A binder at this site on the EthD family reductase from a Chloroflexota bacterium faced a surface of mixed chemistry. The site is largely helical, with nonpolar methionine and phenylalanine side chains lying among charged and hydroxyl-bearing ones. Covering nonpolar groups is generally favorable, but taking water away from their polar neighbors has a cost unless the binder offers them new partners.

Target sequence: MPPWDVACYNCGRWRQRRQAWHCNCSDKLTGGRRMVKEMVLVKRKPGLSREEFIRQYEEVMAPLMLKHCPGIKKYARNYVRTKLMAPPGMEELEFDCITEVWYESKEAFKAFAEFAMSDQGKVIFDTEETFMDTSKTIAVLMEEKVT

Starting nanobody (VHH) sequence: QVQLQESGGGLVMTGGSLRLSCAVSGRTDSIGIMAWFRQAPGKEREFVSGMNLNIDVTYSADSVKDRFTISRDKTKNTVYLQMNSLKPEDTAVYYCAAGKLTYKSRAGREETYDYWGQGTQVTVSS

In silico complex, binder last:
Amino acid sequence: MPPWDVACYNCGRWRQRRQAWHCNCSDKLTGGRRMVKEMVLVKRKPGLSREEFIRQYEEVMAPLMLKHCPGIKKYARNYVRTKLMAPPGMEELEFDCITEVWYESKEAFKAFAEFAMSDQGKVIFDTEETFMDTSKTIAVLMEEKVT
Amino acid sequence: QVQLQESGGGLVMTGGSLRLSCAVSGRTDSIGIMAWFRQAPGKEREFVSGMNLNIDVTYSADSVKDRFTISRDKTKNTVYLQMNSLKPEDTAVYYCAAGKLTYKSRAGREETYDYWGQGTQVTVSS
Repeated sequence: MPPWDVACYNCGRWRQRRQAWHCNCSDKLTGGRRMVKEMVLVKRKPGLSREEFIRQYEEVMAPLMLKHCPGIKKYARNYVRTKLMAPPGMEELEFDCITEVWYESKEAFKAFAEFAMSDQGKVIFDTEETFMDTSKTIAVLMEEKVT
Repeated sequence: QVQLQESGGGLVMTGGSLRLSCAVSGRTDSIGIMAWFRQAPGKEREFVSGMNLNIDVTYSADSVKDRFTISRDKTKNTVYLQMNSLKPEDTAVYYCAAGKLTYKSRAGREETYDYWGQGTQVTVSS
């Protein structure tokens, strides 16, 4: 039986092949299993209710994103419920949603970025303008560390 | 506060190659997108190729996609347009453009770009 409990710790994934045990963490870390994570801070369009903002995001924007970016592995819209704390002078948050997107690879992220910057990507921008304050939208790529 | 200077234009025969350069100077820390546009005599200025500088993603117009390549050298603060298999219809003044990258930015739209170079002439002869 493989010494499974002490196998590869670096990638967090285990692979069994017949009676031989194999972990190739360097290949898995450098191969097509390296995901890209994006986070987007989204403020709702002025005058839009929280409920209508959520409805537009869930019913219109999210399906549109999945249609045009097949390389999304996980797509989470985290709507702010309760502000726990903020410094003085920052009583109003500059976002109503923190959106997280996991792309299956750097190539998948790049392909969508190219689409979004093209004329065919106009549909994404036009849809965002219906429910987001794009003057306050911030998108970042993450170097994620987990415990 | 940002200056763009194109160079590398000139006369070239059909089927030839040329590399344009765009040197960027001034306060460049807010520049996130750059592009090449061109304007032929009697025509409107049109998008050629562009680059998101934060992630090195490029986009080119379909008419030049297989022949032209945008690239950059971060150490020289310079963007290039490699033009191969040139045709007489590529004859134009080529402009370098730069702008801030926002969620509204589109590589093919002139409104994306806040700064423009003076242009460099490319002439492709038979």

Residues were numbered sequentially along each chain, not by an antibody scheme. All structures were predicted, and the changes in binding were computed from them rather than measured.

In the starting design, all three of the nanobody's binding loops reached the target. Ile33 of CDR1 lay against the target's Met117. In CDR2, Ile55 met target Phe109, Val57 rested on target Lys110, Ala113 and Glu114, and Tyr59 touched target Ser118. CDR3 engaged the target through Tyr103, Lys104, Arg106 and Ala107. A script chose the swaps, and each variant was built on the running best and compared with it.

The K104G swap in CDR3 made the modelled interaction stronger. The binder's lysine had lain against the target's Phe125 and Thr134, whereas glycine, which has no side chain, only grazed Phe125. Because direct contact decreased, the contacts alone did not explain the gain. Glycine may have let the loop settle more comfortably, or the lysine may have paid for partial burial without forming a hydrogen bond in return. K104G was carried forward.

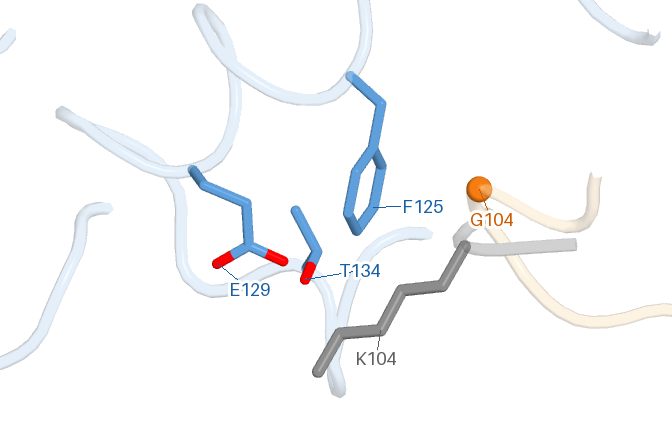
The K104G site, with the old side chain in gray, the new residue in orange and the target's Phe125, Glu129 and Thr134 in blue. Here and below, any dashes link polar atoms that lie close in one sampled model; only those that persist from model to model count as bonds in the text.

R106K, also in CDR3, gave a poorer predicted binder. In the running best, the binder's Arg106 rested against target Met117 and Lys122. Lysine stayed on Met117 and formed a hydrogen bond to the backbone of target Ala116, but it lost Lys122, and the binder's neighboring Ala107 no longer nestled against Met117. Both residues are positively charged, which suggested that arginine's reach or its broad, flat end mattered beyond charge alone. Arginine was retained.

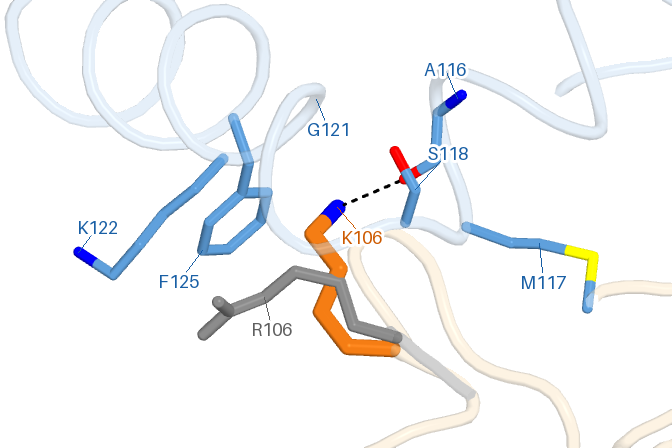
R106K shown with target residues including Ala116, Met117 and Lys122.

With A107S, one position further along CDR3, the modelled interaction got weaker. The binder's alanine had made a backbone-to-backbone hydrogen bond with target Met117 and had also fitted closely against that residue. Serine preserved the hydrogen bond but lost the close fit. A small nonpolar side chain probably suited the methionine better than a hydroxyl with no new partner, and the swap was dropped.

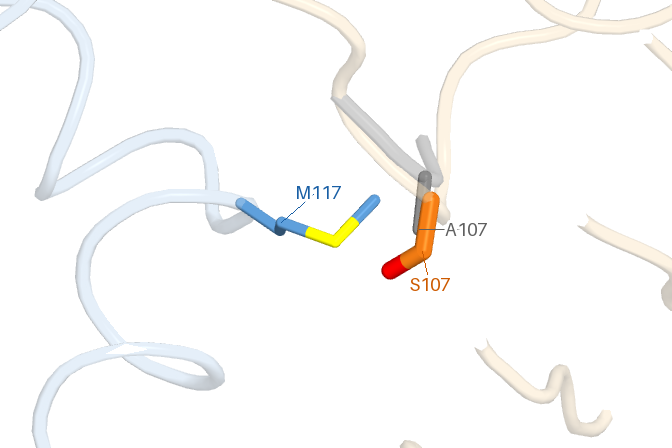
A107S beside the target's Met117.

The CDR3 swap S105T left predicted binding about the same. Serine and threonine alike made only glancing contact with the target's Ala116 and Met117. The extra methyl group of threonine apparently found nothing to cover and nothing to collide with. The running best kept Ser105.

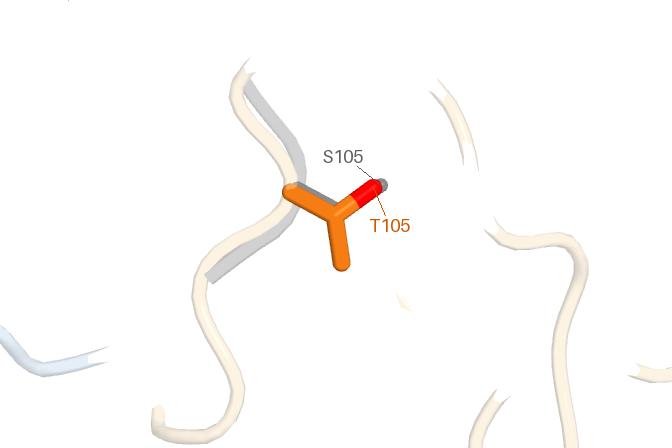
S105T, with no target residue near enough to be drawn.

G104R put a long, charged side chain back at binder position 104, and the modelled interaction was essentially unchanged. Where glycine had only brushed target Phe125, arginine hydrogen-bonded to target Thr134 and lay against both it and Ser135. Neighboring contacts shifted as well. The binder's Tyr103 gained target Met132 and Ala139 but lost Phe125, while the binder's Arg106 traded target Lys122 for Phe125. These gains and losses may have roughly cancelled, and the hydrogen bond could explain why arginine matched glycine when lysine had not. Gly104 stayed.

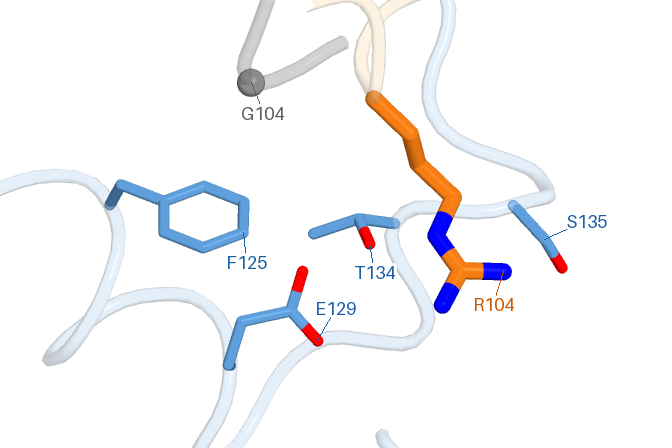
G104R with the target's Phe125, Glu129, Thr134 and Ser135.

Y103W, which enlarged an aromatic side chain in CDR3, produced a better predicted binder. The binder's tyrosine had contacted target Phe125, Glu128, Thr134 and Thr137, with a hydrogen bond to Glu128. Tryptophan kept all of these and also reached Ala139 on a target strand. Its indole ring offers more surface than tyrosine's ring and still carries a hydrogen-bond donor, so it plausibly filled this patch more completely while satisfying the glutamate. Y103W joined K104G in the running best.

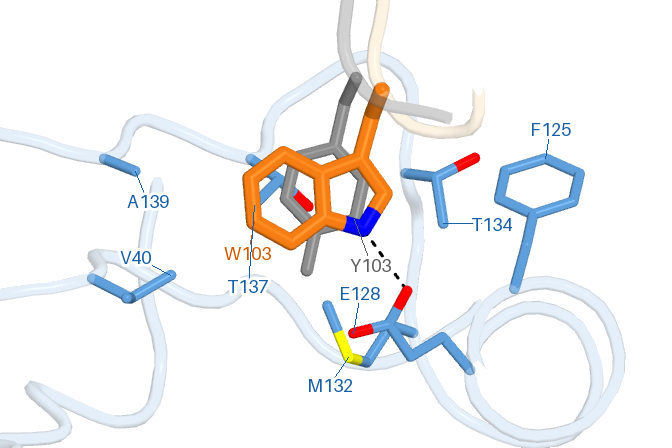
Y103W among target residues including Phe125, Glu128, Thr134, Thr137 and Ala139.

The modelled interaction weakened with R106W. The binder's arginine had spanned target Met117 and Lys122, whereas tryptophan lay against Lys122 and Phe125 and gave up Met117. The binder's Trp103 also picked up target Met132. The new nonpolar contacts apparently did not make up for the loss of the Met117 contact, the positive charge, or both. The swap was not kept.

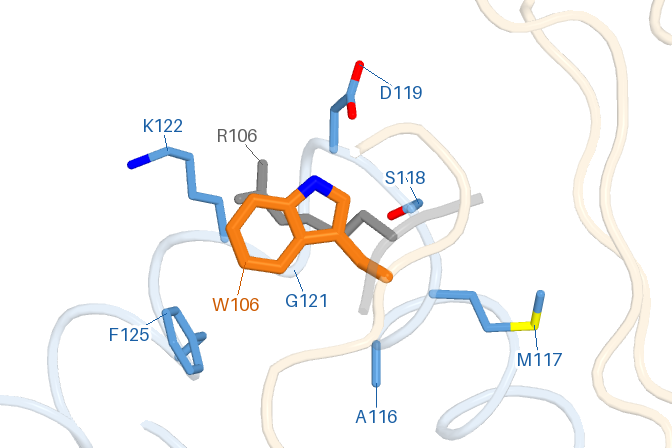
R106W and nearby target residues, among them Met117, Lys122 and Phe125.

R106K, tried this time with Trp103 in place, again yielded a poorer predicted binder. Here lysine preserved arginine's contacts with target Met117 and Lys122 and added a hydrogen bond to the backbone of target Ala116. The binder's Arg109 also gained a salt bridge with target Asp119. These contacts did not account for the decline, although the result in both backgrounds pointed to a preference for arginine itself, which remained in place.

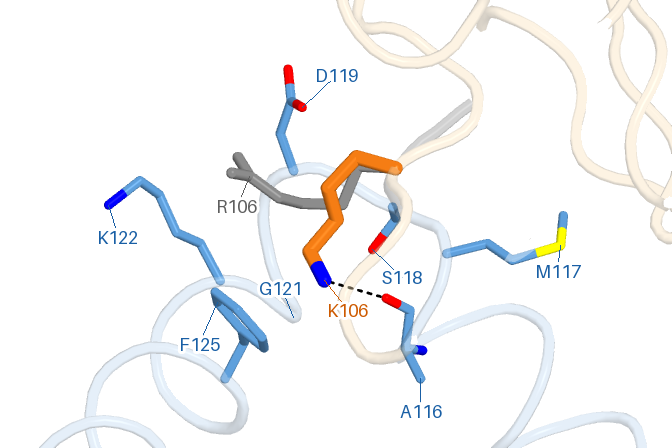
R106K near the target's Ala116, Met117, Asp119 and Lys122.

I33V shortened a CDR1 side chain by one carbon and made the modelled interaction far weaker. In the running best, the binder's Ile33 only skimmed target Met117, and valine did likewise. The differences appeared elsewhere: the binder's Leu101 came to rest on Met117, and its Tyr59 lost contact with target Ser118. Isoleucine may therefore have helped to position the surrounding loops, since its direct contact did not explain so large an effect. Ile33 was retained.

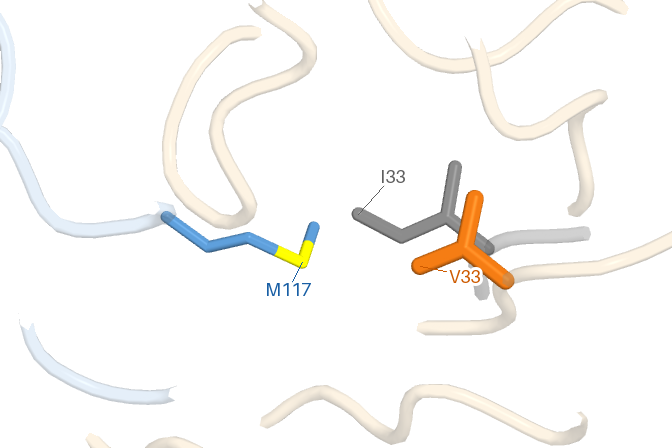
I33V next to the target's Met117.

Removing a hydroxyl from CDR2 with Y59F gave a much poorer predicted binder. The binder's Tyr59 had stretched across target Glu114, Met117 and Ser118. Phenylalanine held on to Glu114 and Met117 but no longer reached Ser118, and a new salt bridge between binder Arg106 and target Asp119 did not compensate. The hydroxyl probably gave the ring a polar tip suited to this stretch of the target, although no hydrogen bond from it was seen. The running best was unchanged.

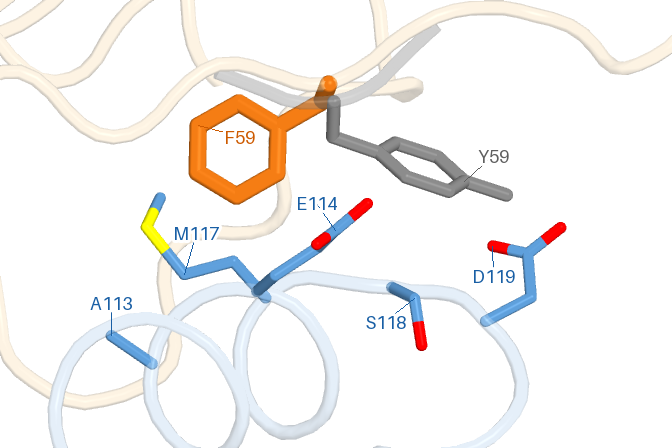
Y59F with target residues including Glu114, Met117, Ser118 and Asp119.

Under R106N, the modelled interaction became much weaker. The shorter, neutral asparagine formed a hydrogen bond to target Asp119 but gave up arginine's contacts with target Met117 and Lys122. The disturbance extended from CDR3 to CDR2, where the binder's Tyr59 came away from target Glu114 and Met117. The new polar link seemed a poor exchange for close contact across both loops, and the variant was set aside.

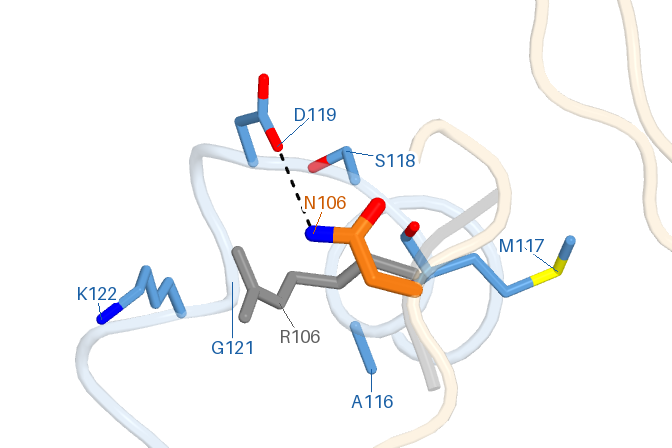
R106N alongside target residues including Met117, Asp119 and Lys122.

The G104Y variant was a far poorer predicted binder. In place of glycine's faint contact with target Phe125, tyrosine lay against target Glu129 and Thr134 and hydrogen-bonded to the latter. The added contacts gave no clear reason for the loss. Size alone was an unlikely cause, because arginine had been tolerated here, but a rigid ring may have been harder for CDR3 to accommodate than a flexible chain. Glycine was kept.

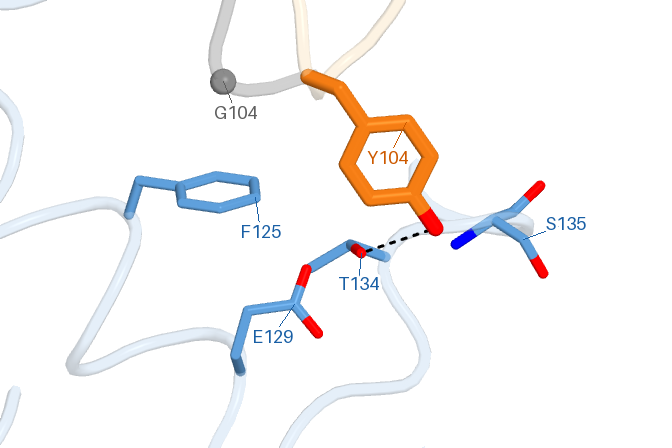
G104Y with the target's Phe125, Glu129, Thr134 and Ser135.

R106A cut the CDR3 arginine back to a methyl group and greatly weakened the modelled interaction. Alanine made only marginal contact with target Met117 and Ser118, where arginine had sat against Met117 and Lys122. The binder's Trp103 also lost its contact with target Phe125. Alanine and asparagine had thus both cost more than lysine or tryptophan, suggesting that this position needed a side chain long enough to lie along the target surface. Arg106 stayed.

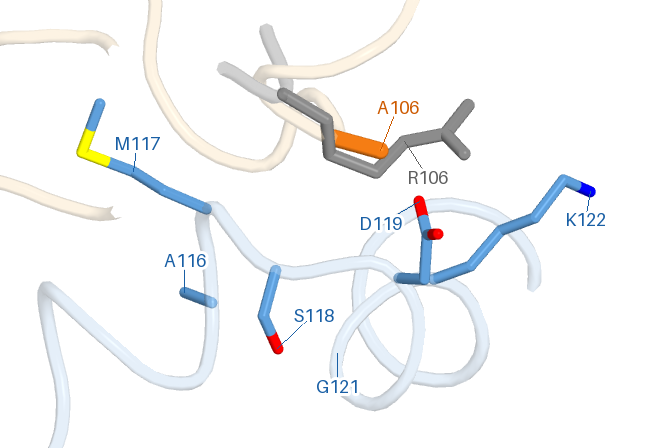
R106A and the surrounding target residues, including Met117, Ser118 and Lys122.

W103F in CDR3 resulted in a poorer predicted binder. Phenylalanine still touched target Phe125, Glu128, Thr134 and Thr137, but it fell short of Ala139 and had no side-chain donor for the hydrogen bond to Glu128. Of the aromatic residues tried here, tyrosine had supplied that bond, and only tryptophan had supplied both the bond and the extra reach alongside Gly104. That combination was the likely basis of its advantage, and Trp103 was retained.

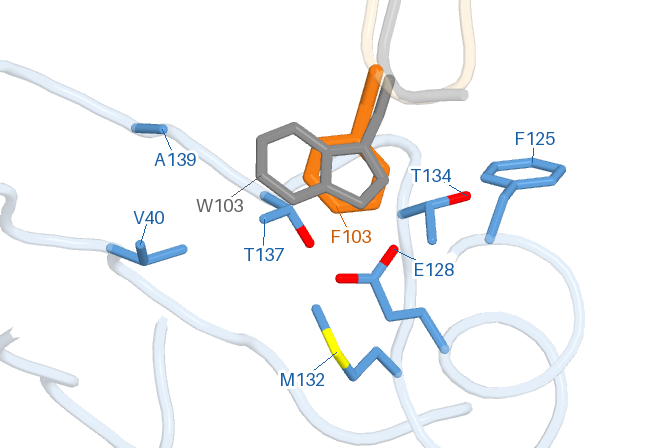
W103F among target residues including Phe125, Glu128, Thr137 and Ala139.

When Y59E placed an acidic side chain in CDR2, the modelled interaction got weaker. Glutamate kept tyrosine's contact with target Ser118, but it lost the close fit against target Glu114 and Met117 and brought its negative charge near that of Glu114. Elsewhere, binder Trp103 gained target Met132, and binder Arg106 formed a salt bridge with target Asp119. Repulsion and the missing ring probably outweighed those additions. The penalty was smaller than with phenylalanine, consistent with some value in reaching Ser118 with a polar group. Tyr59 remained.

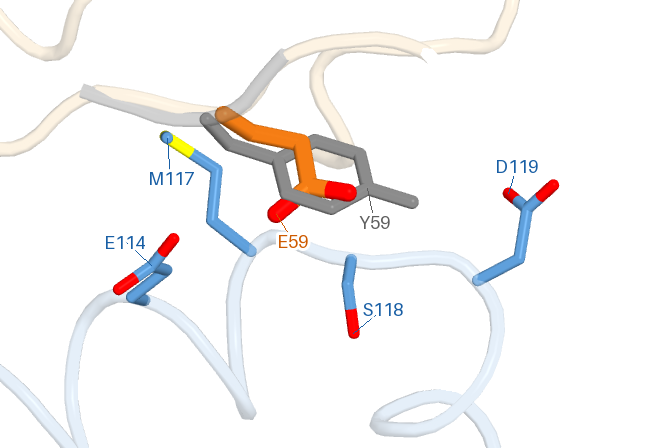
Y59E beside the target's Glu114, Met117, Ser118 and Asp119.

N52Y, also in CDR2, made the nanobody a much poorer predicted binder. The binder's asparagine had scarcely reached target Met117, while tyrosine pressed directly against it. At the same time, binder Ala107 lost its backbone hydrogen bond with Met117, binder Tyr59 lost target Glu114, and binder Arg106 lost target Lys122. The bulky ring appeared to have gained its contact by displacing its neighbors, and the swap was discarded.

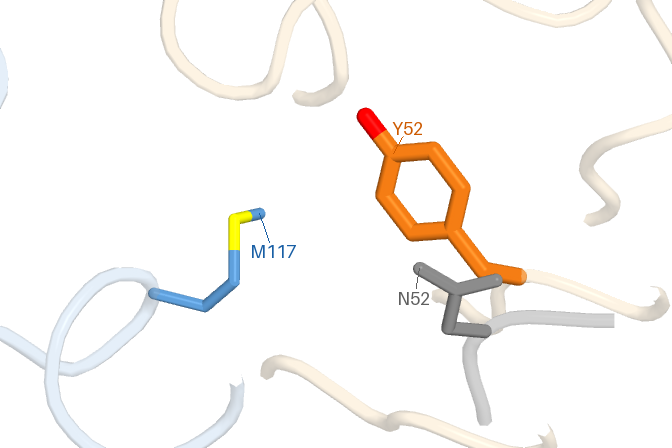
N52Y next to the target's Met117.

The best design overall was K104G+Y103W. Its modelled interaction was far stronger than that of the starting nanobody, and its interface was predicted with moderate confidence.

Final nanobody sequence: QVQLQESGGGLVMTGGSLRLSCAVSGRTDSIGIMAWFRQAPGKEREFVSGMNLNIDVTYSADSVKDRFTISRDKTKNTVYLQMNSLKPEDTAVYYCAAGKLTWGSRAGREETYDYWGQGTQVTVSS

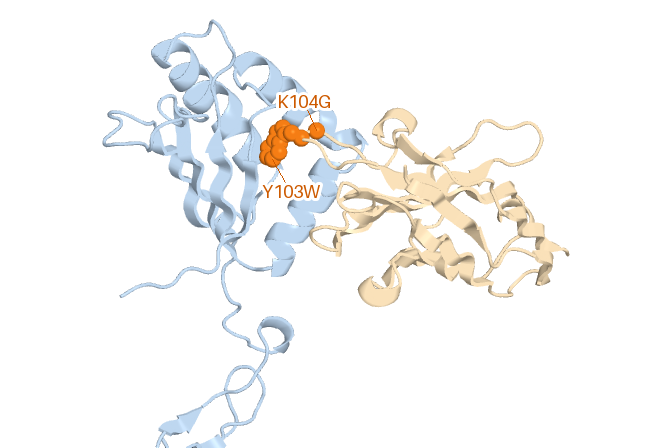
The whole final complex, with the target in pale blue, the binder in pale orange and the K104G+Y103W positions as orange spheres.

Taken together, the predictions favored a binder that covered two neighboring patches of the target. For the patch formed by target Phe125, Glu128, Thr134, Thr137 and Ala139, they favored a large aromatic side chain with a hydrogen-bond donor at binder position 103, best supplied by tryptophan. Around target Met117, they favored tyrosine with its hydroxyl at binder position 59, arginine at 106 extending to target Lys122, and alanine at 107, whose backbone bonded to that of the methionine. The binder's nonpolar Ile55 and Val57 continued the interface along the target helix from Phe109 to Glu114, although neither was varied.

Binder positions with little direct contact also mattered. The predictions favored keeping isoleucine at 33 and the compact asparagine at 52. Glycine served at 104, with arginine about as good, and either serine or threonine served at 105. The changes to avoid were tyrosine at 52 or 104, valine at 33, serine at 107, phenylalanine at 59 or 103, an acid at 59 facing target Glu114, and every replacement tried for Arg106, especially the short ones. New hydrogen bonds and salt bridges did not by themselves improve predicted binding, so the model favored preserving the close fit around target Met117 over adding polar links nearby.